# Tuning a nanobody against a Treponema ArsR/SmtB transcription factor

The surface covered by this nanobody consists of two helical stretches and the loop that follows them, on an ArsR/SmtB family transcription factor from Treponema. The binding effects and structures described here are computational estimates that only experiments could confirm.

Target sequence: MSLENAATLIVHPGKELEKLNALASAPRIAILSLLKNKDLNINEIASRLDLPRSSAATNVAILEEAGLVHVEYKRAKKGLQKRCSLAFEKILIEF

Starting nanobody: QVQLVESGGGLVQAGDSLRLSCAASGRIPGLTALGWFRQAPGKERERVASINILADSTDYADSVKGRFTISRDNAKRTLYLQMNTLKPEDTAVYYCAARAFGGRTYWGQGTQVTVSS

Predicted starting complex, target first:
């Protein structure tokens, strides 16, 4: 059994293909890396990576659906902002 | 298609300051790192300063620490290098570089900085 800490997400390839598909994308890997130890909204992600806002939003939605990104709505100056953060510290792929 | 264009180089005296700018002609989708490099005659190109966009960190060559400052304006798609207390050994062609998804690196054409004593 894993000796990893409690923040490790264990992925079984045959059962969790959606998580693997979500990881198989350079923009999504970059978004996950950007979110290490911080949270950001969609505009901040897009601005840092020089992505169209729609592209950042689509990729975050894919990561959220796969359970890799946690999304929380927070009240801000212009209404609710979608704050994005990692749902894990490490990923372990177990065959 | 997208070009990086450096400006702000020139001839200055030791002790002077210069500010280099690097403007992108358009979007570089998926920026992960930005940097300034330099190449003096007969030497290999060397990293001067870099921003790791993903790690939100900066790094400097030992020879320029405390004298040079790298910064970025995301809205203007412009990278800067503030160079203070210039020395003759800083004489080089300075190149702006951008790294994007998949490891692709974009380079500018370079701007000459010459520091005389």
């Amino acid at each position: 059994m894993s000796l990893e800490n409690a923040a490790t997400l264990i992925v079984h390839p045959g059962k969790e293909l959606e998580k693997l598909n979500a990881l198989a994308s350079a923009p999504r890997i970059a978004i996950l890396s950007l979110l290490k130890n911080k949270d950001l909204n969609i505009n901040e992600i897009a601005s840092r990576l020089d992505l169209p806002r729609s592209s950042a939003a689509t990729n975050v939605a894919i990561l959220e659906e796969a359970g890799l990104v946690h999304v929380e709505y927070k009240r801000a100056k212009k209404g609710l902002q979608k704050r994005c953060s990692l749902a894990f510290e490490k990923i372990l792929i177990e065959f | 298609q997208v070009q990086l264009v450096e400006s702000g180089g020139g001839l200055v005296q030791a002790g002077d300051s210069l500010r280099l700018s690097c403007a992108a002609s358009g979007r570089i989708p998926g920026l992960t790192a930005l940097g300034w490099f330099r190449q003096a005659p007969g030497k290999e190109r060397e990293r001067v300063a870099s921003i790791n966009i993903l790690a939100d960190s900066t790094d400097y060559a030992d020879s320029v620490k405390g004298r040079f400052t790298i910064s970025r304006d995301n809205a203007k798609r412009t990278l800067y290098l503030q160079m203070n207390t210039l020395k003759p050994e800083d004489t080089a062609v300075y190149y702006c570089a951008a790294r994007a998804f998949g490891g692709r690196t974009y380079w500018g054409q370079g701007t000459q900085v010459t520091v005389s004593s």

Numbering is sequential along each chain and follows no antibody scheme. On the target, one helix presented Ala26, Pro27, Ala30 and Ser33, another ended in Ser47, Arg48 and Leu49, and the loop continued through Asp50, Leu51 and Pro52. Every mutation was made in the binder, and each step was compared with the reference, the best design up to that point.

## CDR1 and the target's Asp50 loop

Step 1 was p.Leu31Tyr. The binder's Leu31 had packed against target Asp50 and shared a backbone hydrogen bond with target Leu49. Computed binding went down. No reliable binding arrangement emerged, so the larger ring may have been hard to accommodate in the starting loop.

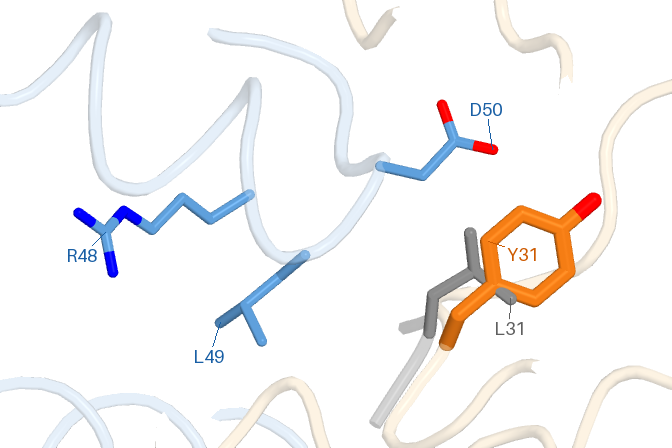
The p.Leu31Tyr mutation near target Arg48, Leu49 and Asp50, with the old side chain gray, the new one orange and the target's residues blue. In every panel, a dashed line is a polar contact in that particular model; only those that persist from model to model count as bonds in the text.

Step 2 paired p.Ile28Ser with p.Leu31Glu. The backbone of binder Ile28 had hydrogen-bonded to target Asp50, the residue that Leu31 also leaned on. Predicted binding was much weaker, and the model could not place the nanobody with confidence. A glutamate beside an aspartate might be repelled, although the serine's share of the loss is unknown.

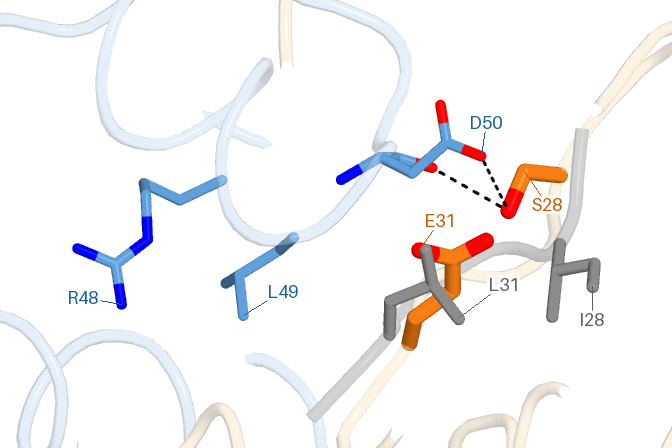
The p.Ile28Ser and p.Leu31Glu mutations with target Arg48, Leu49 and Asp50.

Step 3 combined p.Ile28Lys with p.Leu31Tyr, replacing the same binder residues beside target Leu49 and Asp50. The pair was predicted to boost binding greatly and became the reference. Lys28 lay against target Asp50, Leu51 and Pro52, while Tyr31 kept the leucine's contacts. Binder Gly30 gained a backbone hydrogen bond with target Asp50, binder Asp56 a salt bridge with target Lys38, and binder Phe101 contact with target Leu49. Binder Arg27 lost its hold on target Asp50 and Leu51, salt bridge included.

Since the tyrosine alone had been unfavorable, the lysine evidently made the difference in this pairing, though it was never tested without the tyrosine. Its long, positive side chain plausibly suited a loop carrying an aspartate.

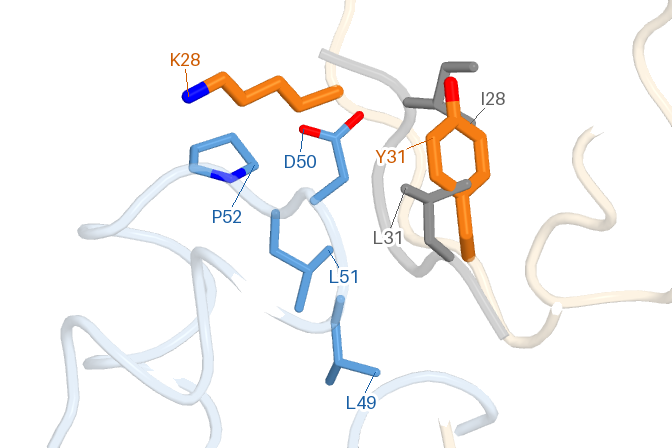
The p.Ile28Lys and p.Leu31Tyr mutations with target Leu49 to Pro52, the old binder overlaid on the new pose.

## CDR2 and the target's Ala30 helix

Step 4 was p.Leu54Asp, at a binder leucine that had rested on target Ala30 and Ser33 in the starting design. It was predicted to impair binding severely, leaving no dependable model of the complex. Burying a charge against a largely nonpolar patch was probably costly.

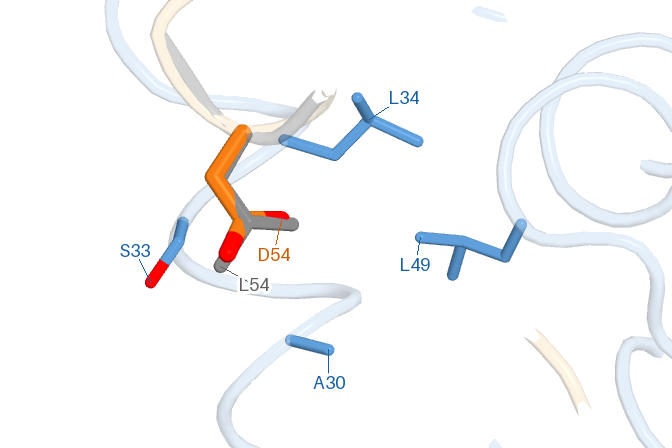
The p.Leu54Asp mutation overlaid on the earlier pose, with target Ala30, Ser33, Leu34 and Leu49.

## CDR1 along the target's backbone

Step 5 introduced p.Lys28Glu and p.Gly30Val. Binder Lys28 had covered target Asp50 to Pro52, and binder Gly30 had bonded to the Asp50 backbone. Computed binding fell sharply, and the nanobody's position became uncertain. Either the reversed charge or a branched side chain replacing glycine could have been responsible.

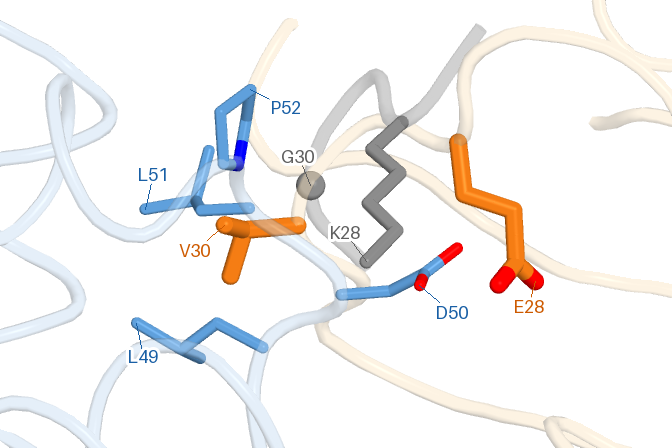
The p.Lys28Glu and p.Gly30Val mutations overlaid on the earlier pose, with target Leu49 to Pro52.

Step 6 changed the same contacts with the target loop through p.Lys28Ile and p.Gly30Ala. Predicted binding was far weaker, again without a trustworthy structure. Adding an acid was therefore not the only route to a loss here, but the two mutations could not be told apart.

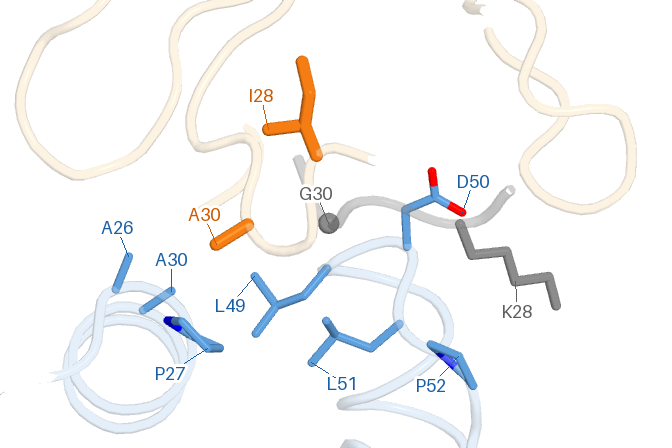
The p.Lys28Ile and p.Gly30Ala mutations with target Ala26, Pro27, Ala30 and Leu49 to Pro52.

Step 7 was p.Gly30Asn alone, at the binder glycine bonded to the backbone of target Asp50. This was predicted to diminish binding greatly, and no clear docking arrangement remained. Glycine takes little room and adopts backbone angles that most residues resist, and either property may have helped the chains meet closely.

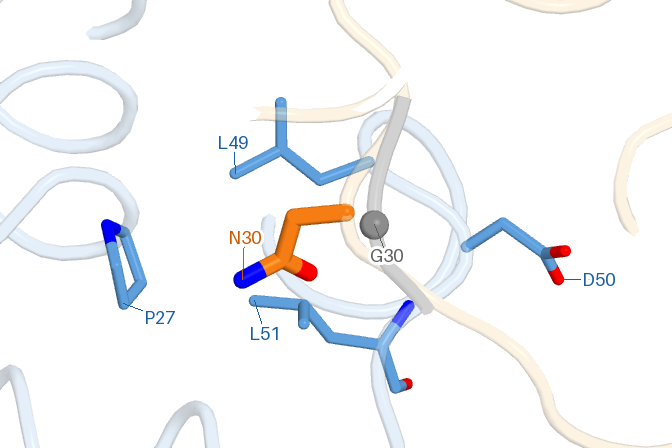
The p.Gly30Asn mutation overlaid on the earlier pose, with target Pro27, Leu49, Asp50 and Leu51.

Step 8 was p.Pro29Ile. The binder's proline had only grazed target Asp50 and Leu51. Computed binding went up, and the mutation joined the reference. Ile29 formed a backbone hydrogen bond with target Asp50, while binder Phe101 lost contact with target Leu49. Proline lacks an amide hydrogen and restricts the chain, so removing it may have supplied a donor or let the loop settle closer.

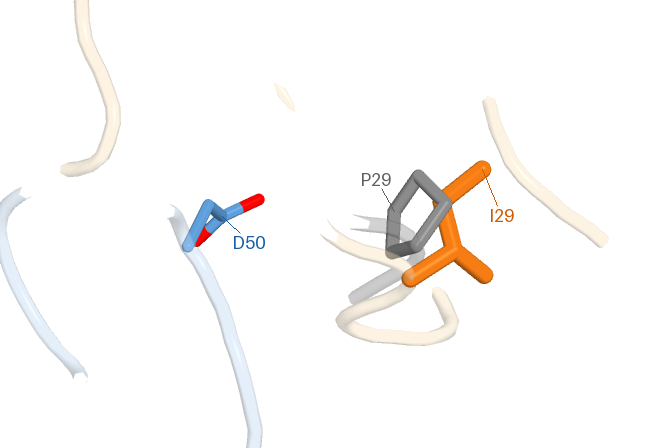
The p.Pro29Ile mutation beside target Asp50.

## Around the rim of the site

Step 9 was p.Leu54Phe, where the binder's leucine had been touching target Ala30. Predicted binding was weaker. The ring reached both Ala30 and Ser33 of the target, and binder Phe101 regained target Leu49. These added contacts did not explain the decline, though a flat ring may have fitted the helix less comfortably than leucine.

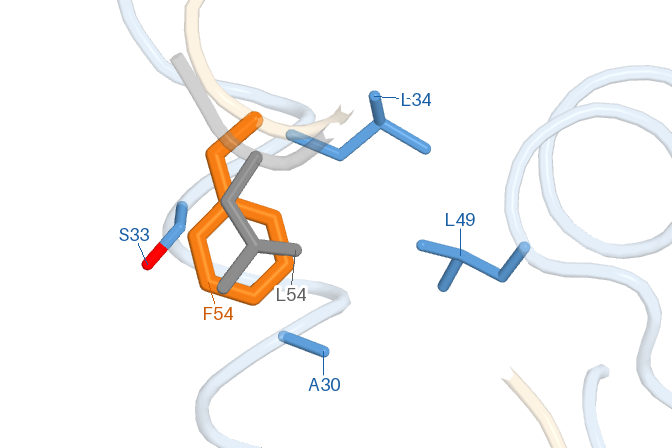
The p.Leu54Phe mutation with target Ala30, Ser33, Leu34 and Leu49.

Step 10, p.Lys28Ile, replaced only the binder lysine lying along target Asp50, Leu51 and Pro52. Computed binding dropped steeply, and the complex could not be modelled reliably. This isolated the value of the lysine: a shorter, branched, neutral side chain apparently could not match its reach or charge.

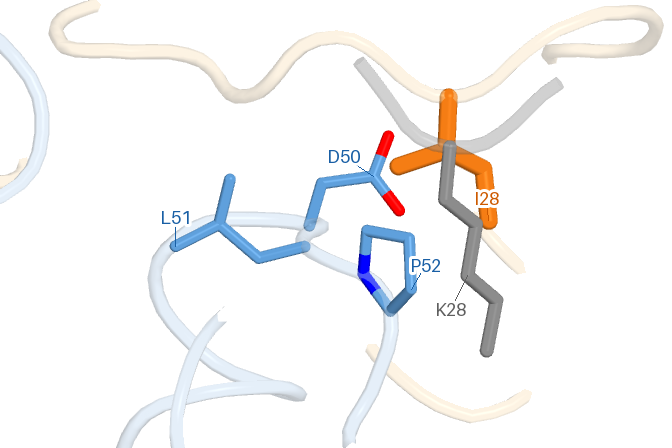
The p.Lys28Ile mutation with target Asp50, Leu51 and Pro52.

Step 11 was p.Gly103Asn in CDR3, at a binder residue with no consistent contact with the target. It was predicted to improve binding and was carried forward. Asn103 made no lasting contact either, so the interface offered no explanation. An effect on the shape of CDR3 was one possibility.

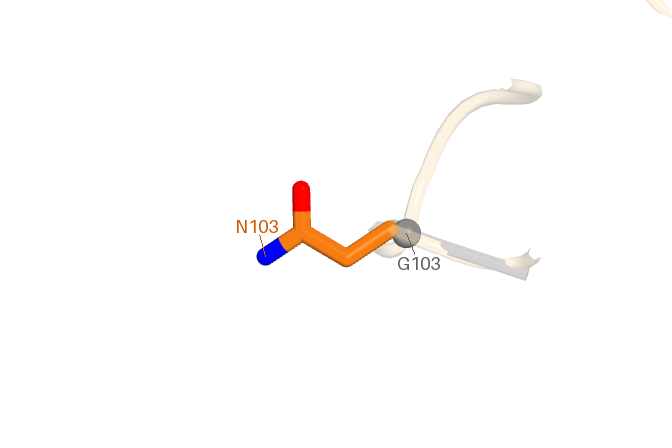
The p.Gly103Asn mutation, with no target residue close enough to be drawn.

Step 12 was p.Leu54Tyr. In the current reference, the binder's leucine sat on target Ala30 and Ser33. Predicted binding was much weaker, although the tyrosine touched the same residues. The contacts left this unexplained, but the aspartate, phenylalanine and tyrosine results together suggested a preference for a medium-sized aliphatic side chain.

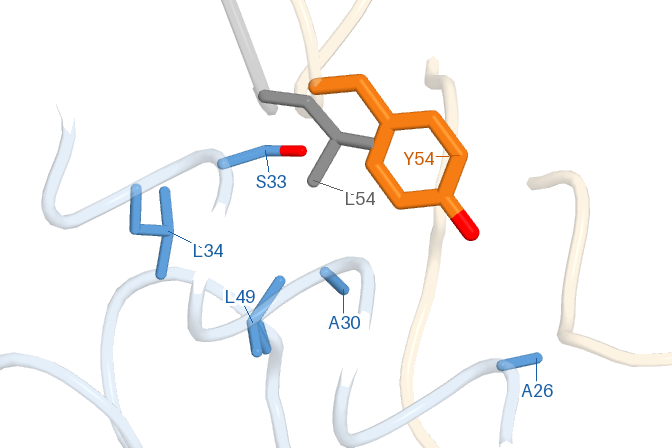
The p.Leu54Tyr mutation with target Ala26, Ala30, Ser33, Leu34 and Leu49.

Step 13 was p.Ile53Ala, at a binder isoleucine that only brushed target Leu34, Arg48 and Leu49. It was predicted to diminish binding markedly, and no convincing placement was found. Such light contact hardly accounted for the loss. The isoleucine may have filled space or supported the neighboring binder loops.

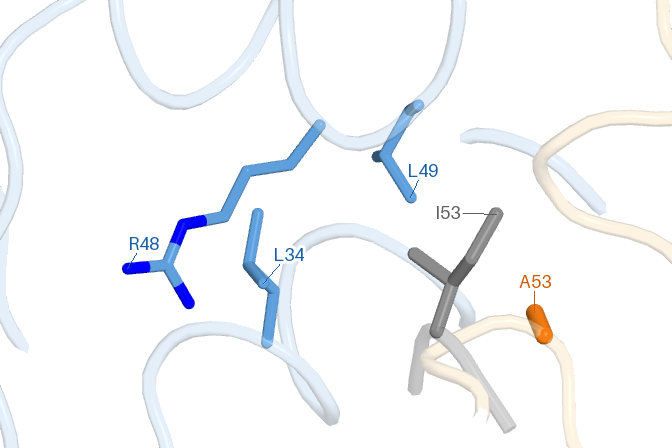
The p.Ile53Ala mutation with target Leu34, Arg48 and Leu49.

## Where the binder's loops meet

Step 14 joined p.Gly30Gln and p.Tyr31Trp. Binder Gly30 had bonded to the backbone of target Asp50, while Tyr31 had packed on Asp50 and bonded to the backbone of target Leu49. Computed binding went far down, with no settled pose. Enlarging adjacent residues may have crowded the backbone pairing, though neither could be blamed individually.

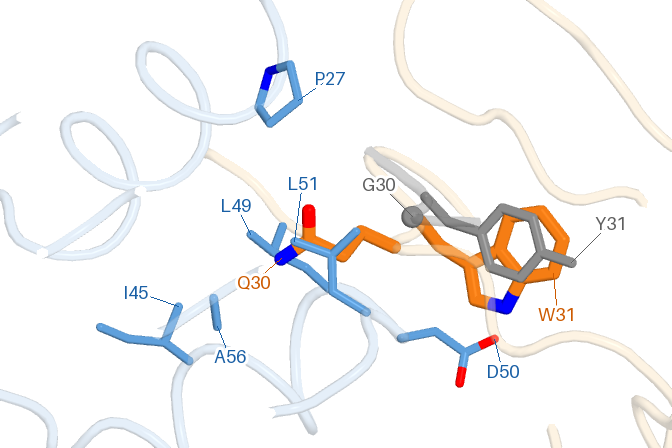
The p.Gly30Gln and p.Tyr31Trp mutations overlaid on the earlier pose, with target residues including Leu49, Asp50 and Leu51.

Step 15 coupled p.Lys28Ile with p.Phe101Met. The binder's lysine had lain on the target loop, and its phenylalanine on target Ala26, Pro27 and Ala30. The pair was predicted to impair binding heavily and gave no reliable structure. Because p.Lys28Ile alone had caused a large loss, little could be learned about methionine.

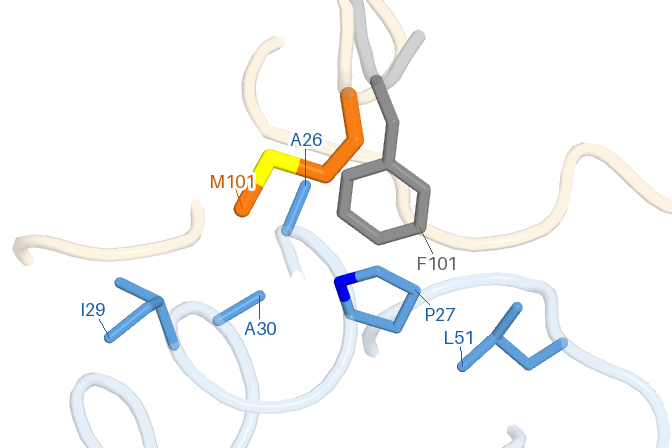
The p.Phe101Met mutation overlaid on the earlier pose, with target Ala26, Pro27, Ile29, Ala30 and Leu51.

Step 16 was p.Tyr31Asn, removing the binder ring that had packed on target Asp50. Predicted binding was weaker. Asn31 preserved the backbone bond with target Leu49 but no longer packed on Asp50, and binder Ile29 lost its backbone bond to that residue. With Lys28 present, the ring seemed to help hold CDR1 against the target.

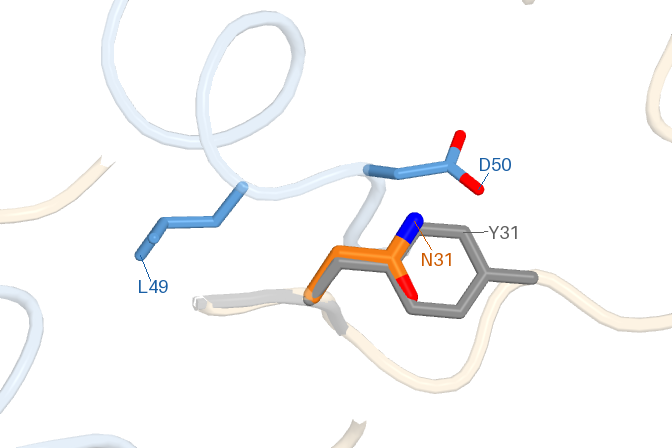
The p.Tyr31Asn mutation with target Leu49 and Asp50.

Step 17 brought together p.Gly30Ser and p.Ile53Gln. The binder's glycine had bonded to the target Asp50 backbone, and its isoleucine had skimmed target Leu34, Arg48 and Leu49. Computed binding declined sharply, and the pose was left in doubt. Both positions had already been sensitive to single mutations, so either could have contributed.

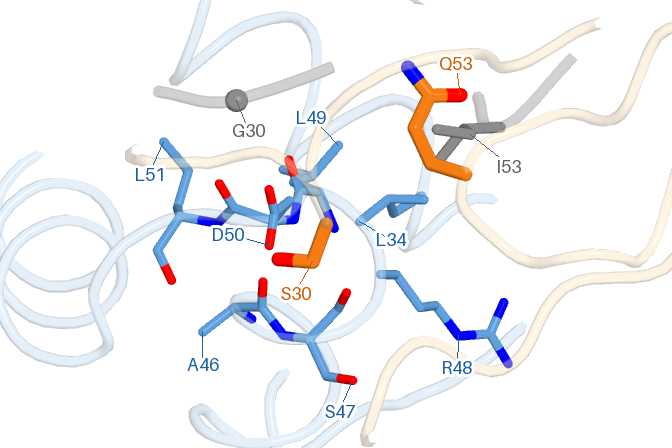
The p.Gly30Ser and p.Ile53Gln mutations overlaid on the earlier pose, with target Leu34 and Ala46 to Leu51.

Step 18 combined p.Gly30Leu and p.Phe101Trp, replacing the binder's backbone partner for target Asp50 and its ring on target Ala26, Pro27 and Ala30. Predicted binding was far weaker. Leu30 packed on those helix residues and on target Leu49 and Leu51, but lacked the glycine's backbone bond. Trp101 touched target Ala26, Ile29 and Ala30. Binder Ile29 gained a hydrogen bond from its backbone to target Asp50 and binder Arg72 packed on target Arg48, while binder Lys28 lost target Leu51. The extra bulk may have disturbed CDR1 more than the new packing could repay, with each mutation's part unresolved.

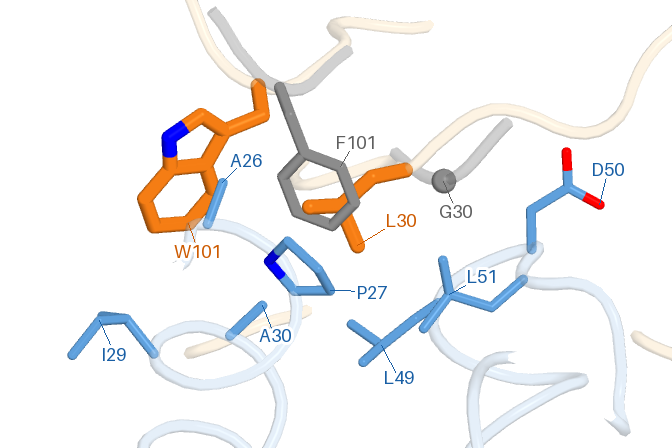
The p.Gly30Leu and p.Phe101Trp mutations with target residues including Ala26, Pro27, Ala30, Leu49 and Asp50.

## What the target wants from a binder

The best design was the reference from step 11, carrying p.Ile28Lys, p.Pro29Ile, p.Leu31Tyr and p.Gly103Asn. Its interface was modelled confidently, and its predicted binding was far stronger than that of the starting nanobody.

Final nanobody: QVQLVESGGGLVQAGDSLRLSCAASGRKIGYTALGWFRQAPGKERERVASINILADSTDYADSVKGRFTISRDNAKRTLYLQMNTLKPEDTAVYYCAARAFGNRTYWGQGTQVTVSS

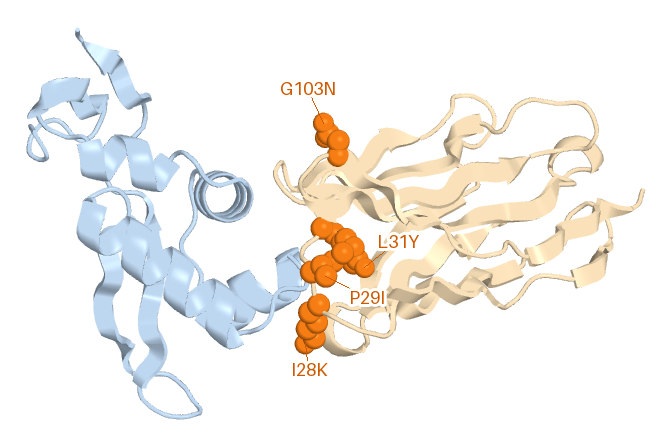
The whole final complex, with the target pale blue, the binder pale orange and the side chains that differ from the start as orange spheres.

The predictions favored a CDR1 paired closely with the backbone of target Leu49 and Asp50. In the binder, that meant a long, positive lysine at 28, isoleucine in place of proline at 29, glycine at 30 and, alongside Lys28, tyrosine at 31. Binder Leu54 and Phe101 covered the helix around target Ala30, although Phe101 was never changed alone. Ile53 and Asn103 were also favored, despite little or no direct contact. The untested framework residues Arg72, Asn74 and Arg77 completed the interface, meeting the target's Arg48 backbone, Ser47 and the charge of Asp50, respectively.

The predictions argued against losing Lys28, shrinking Ile53, or putting an acid or aromatic ring at 54. Every variant that replaced Gly30 fared much worse, as did those with acids at 28 or 31, though most carried a second mutation. Overall, the modelled target preferred close backbone pairing and well-fitted side chains to added bulk.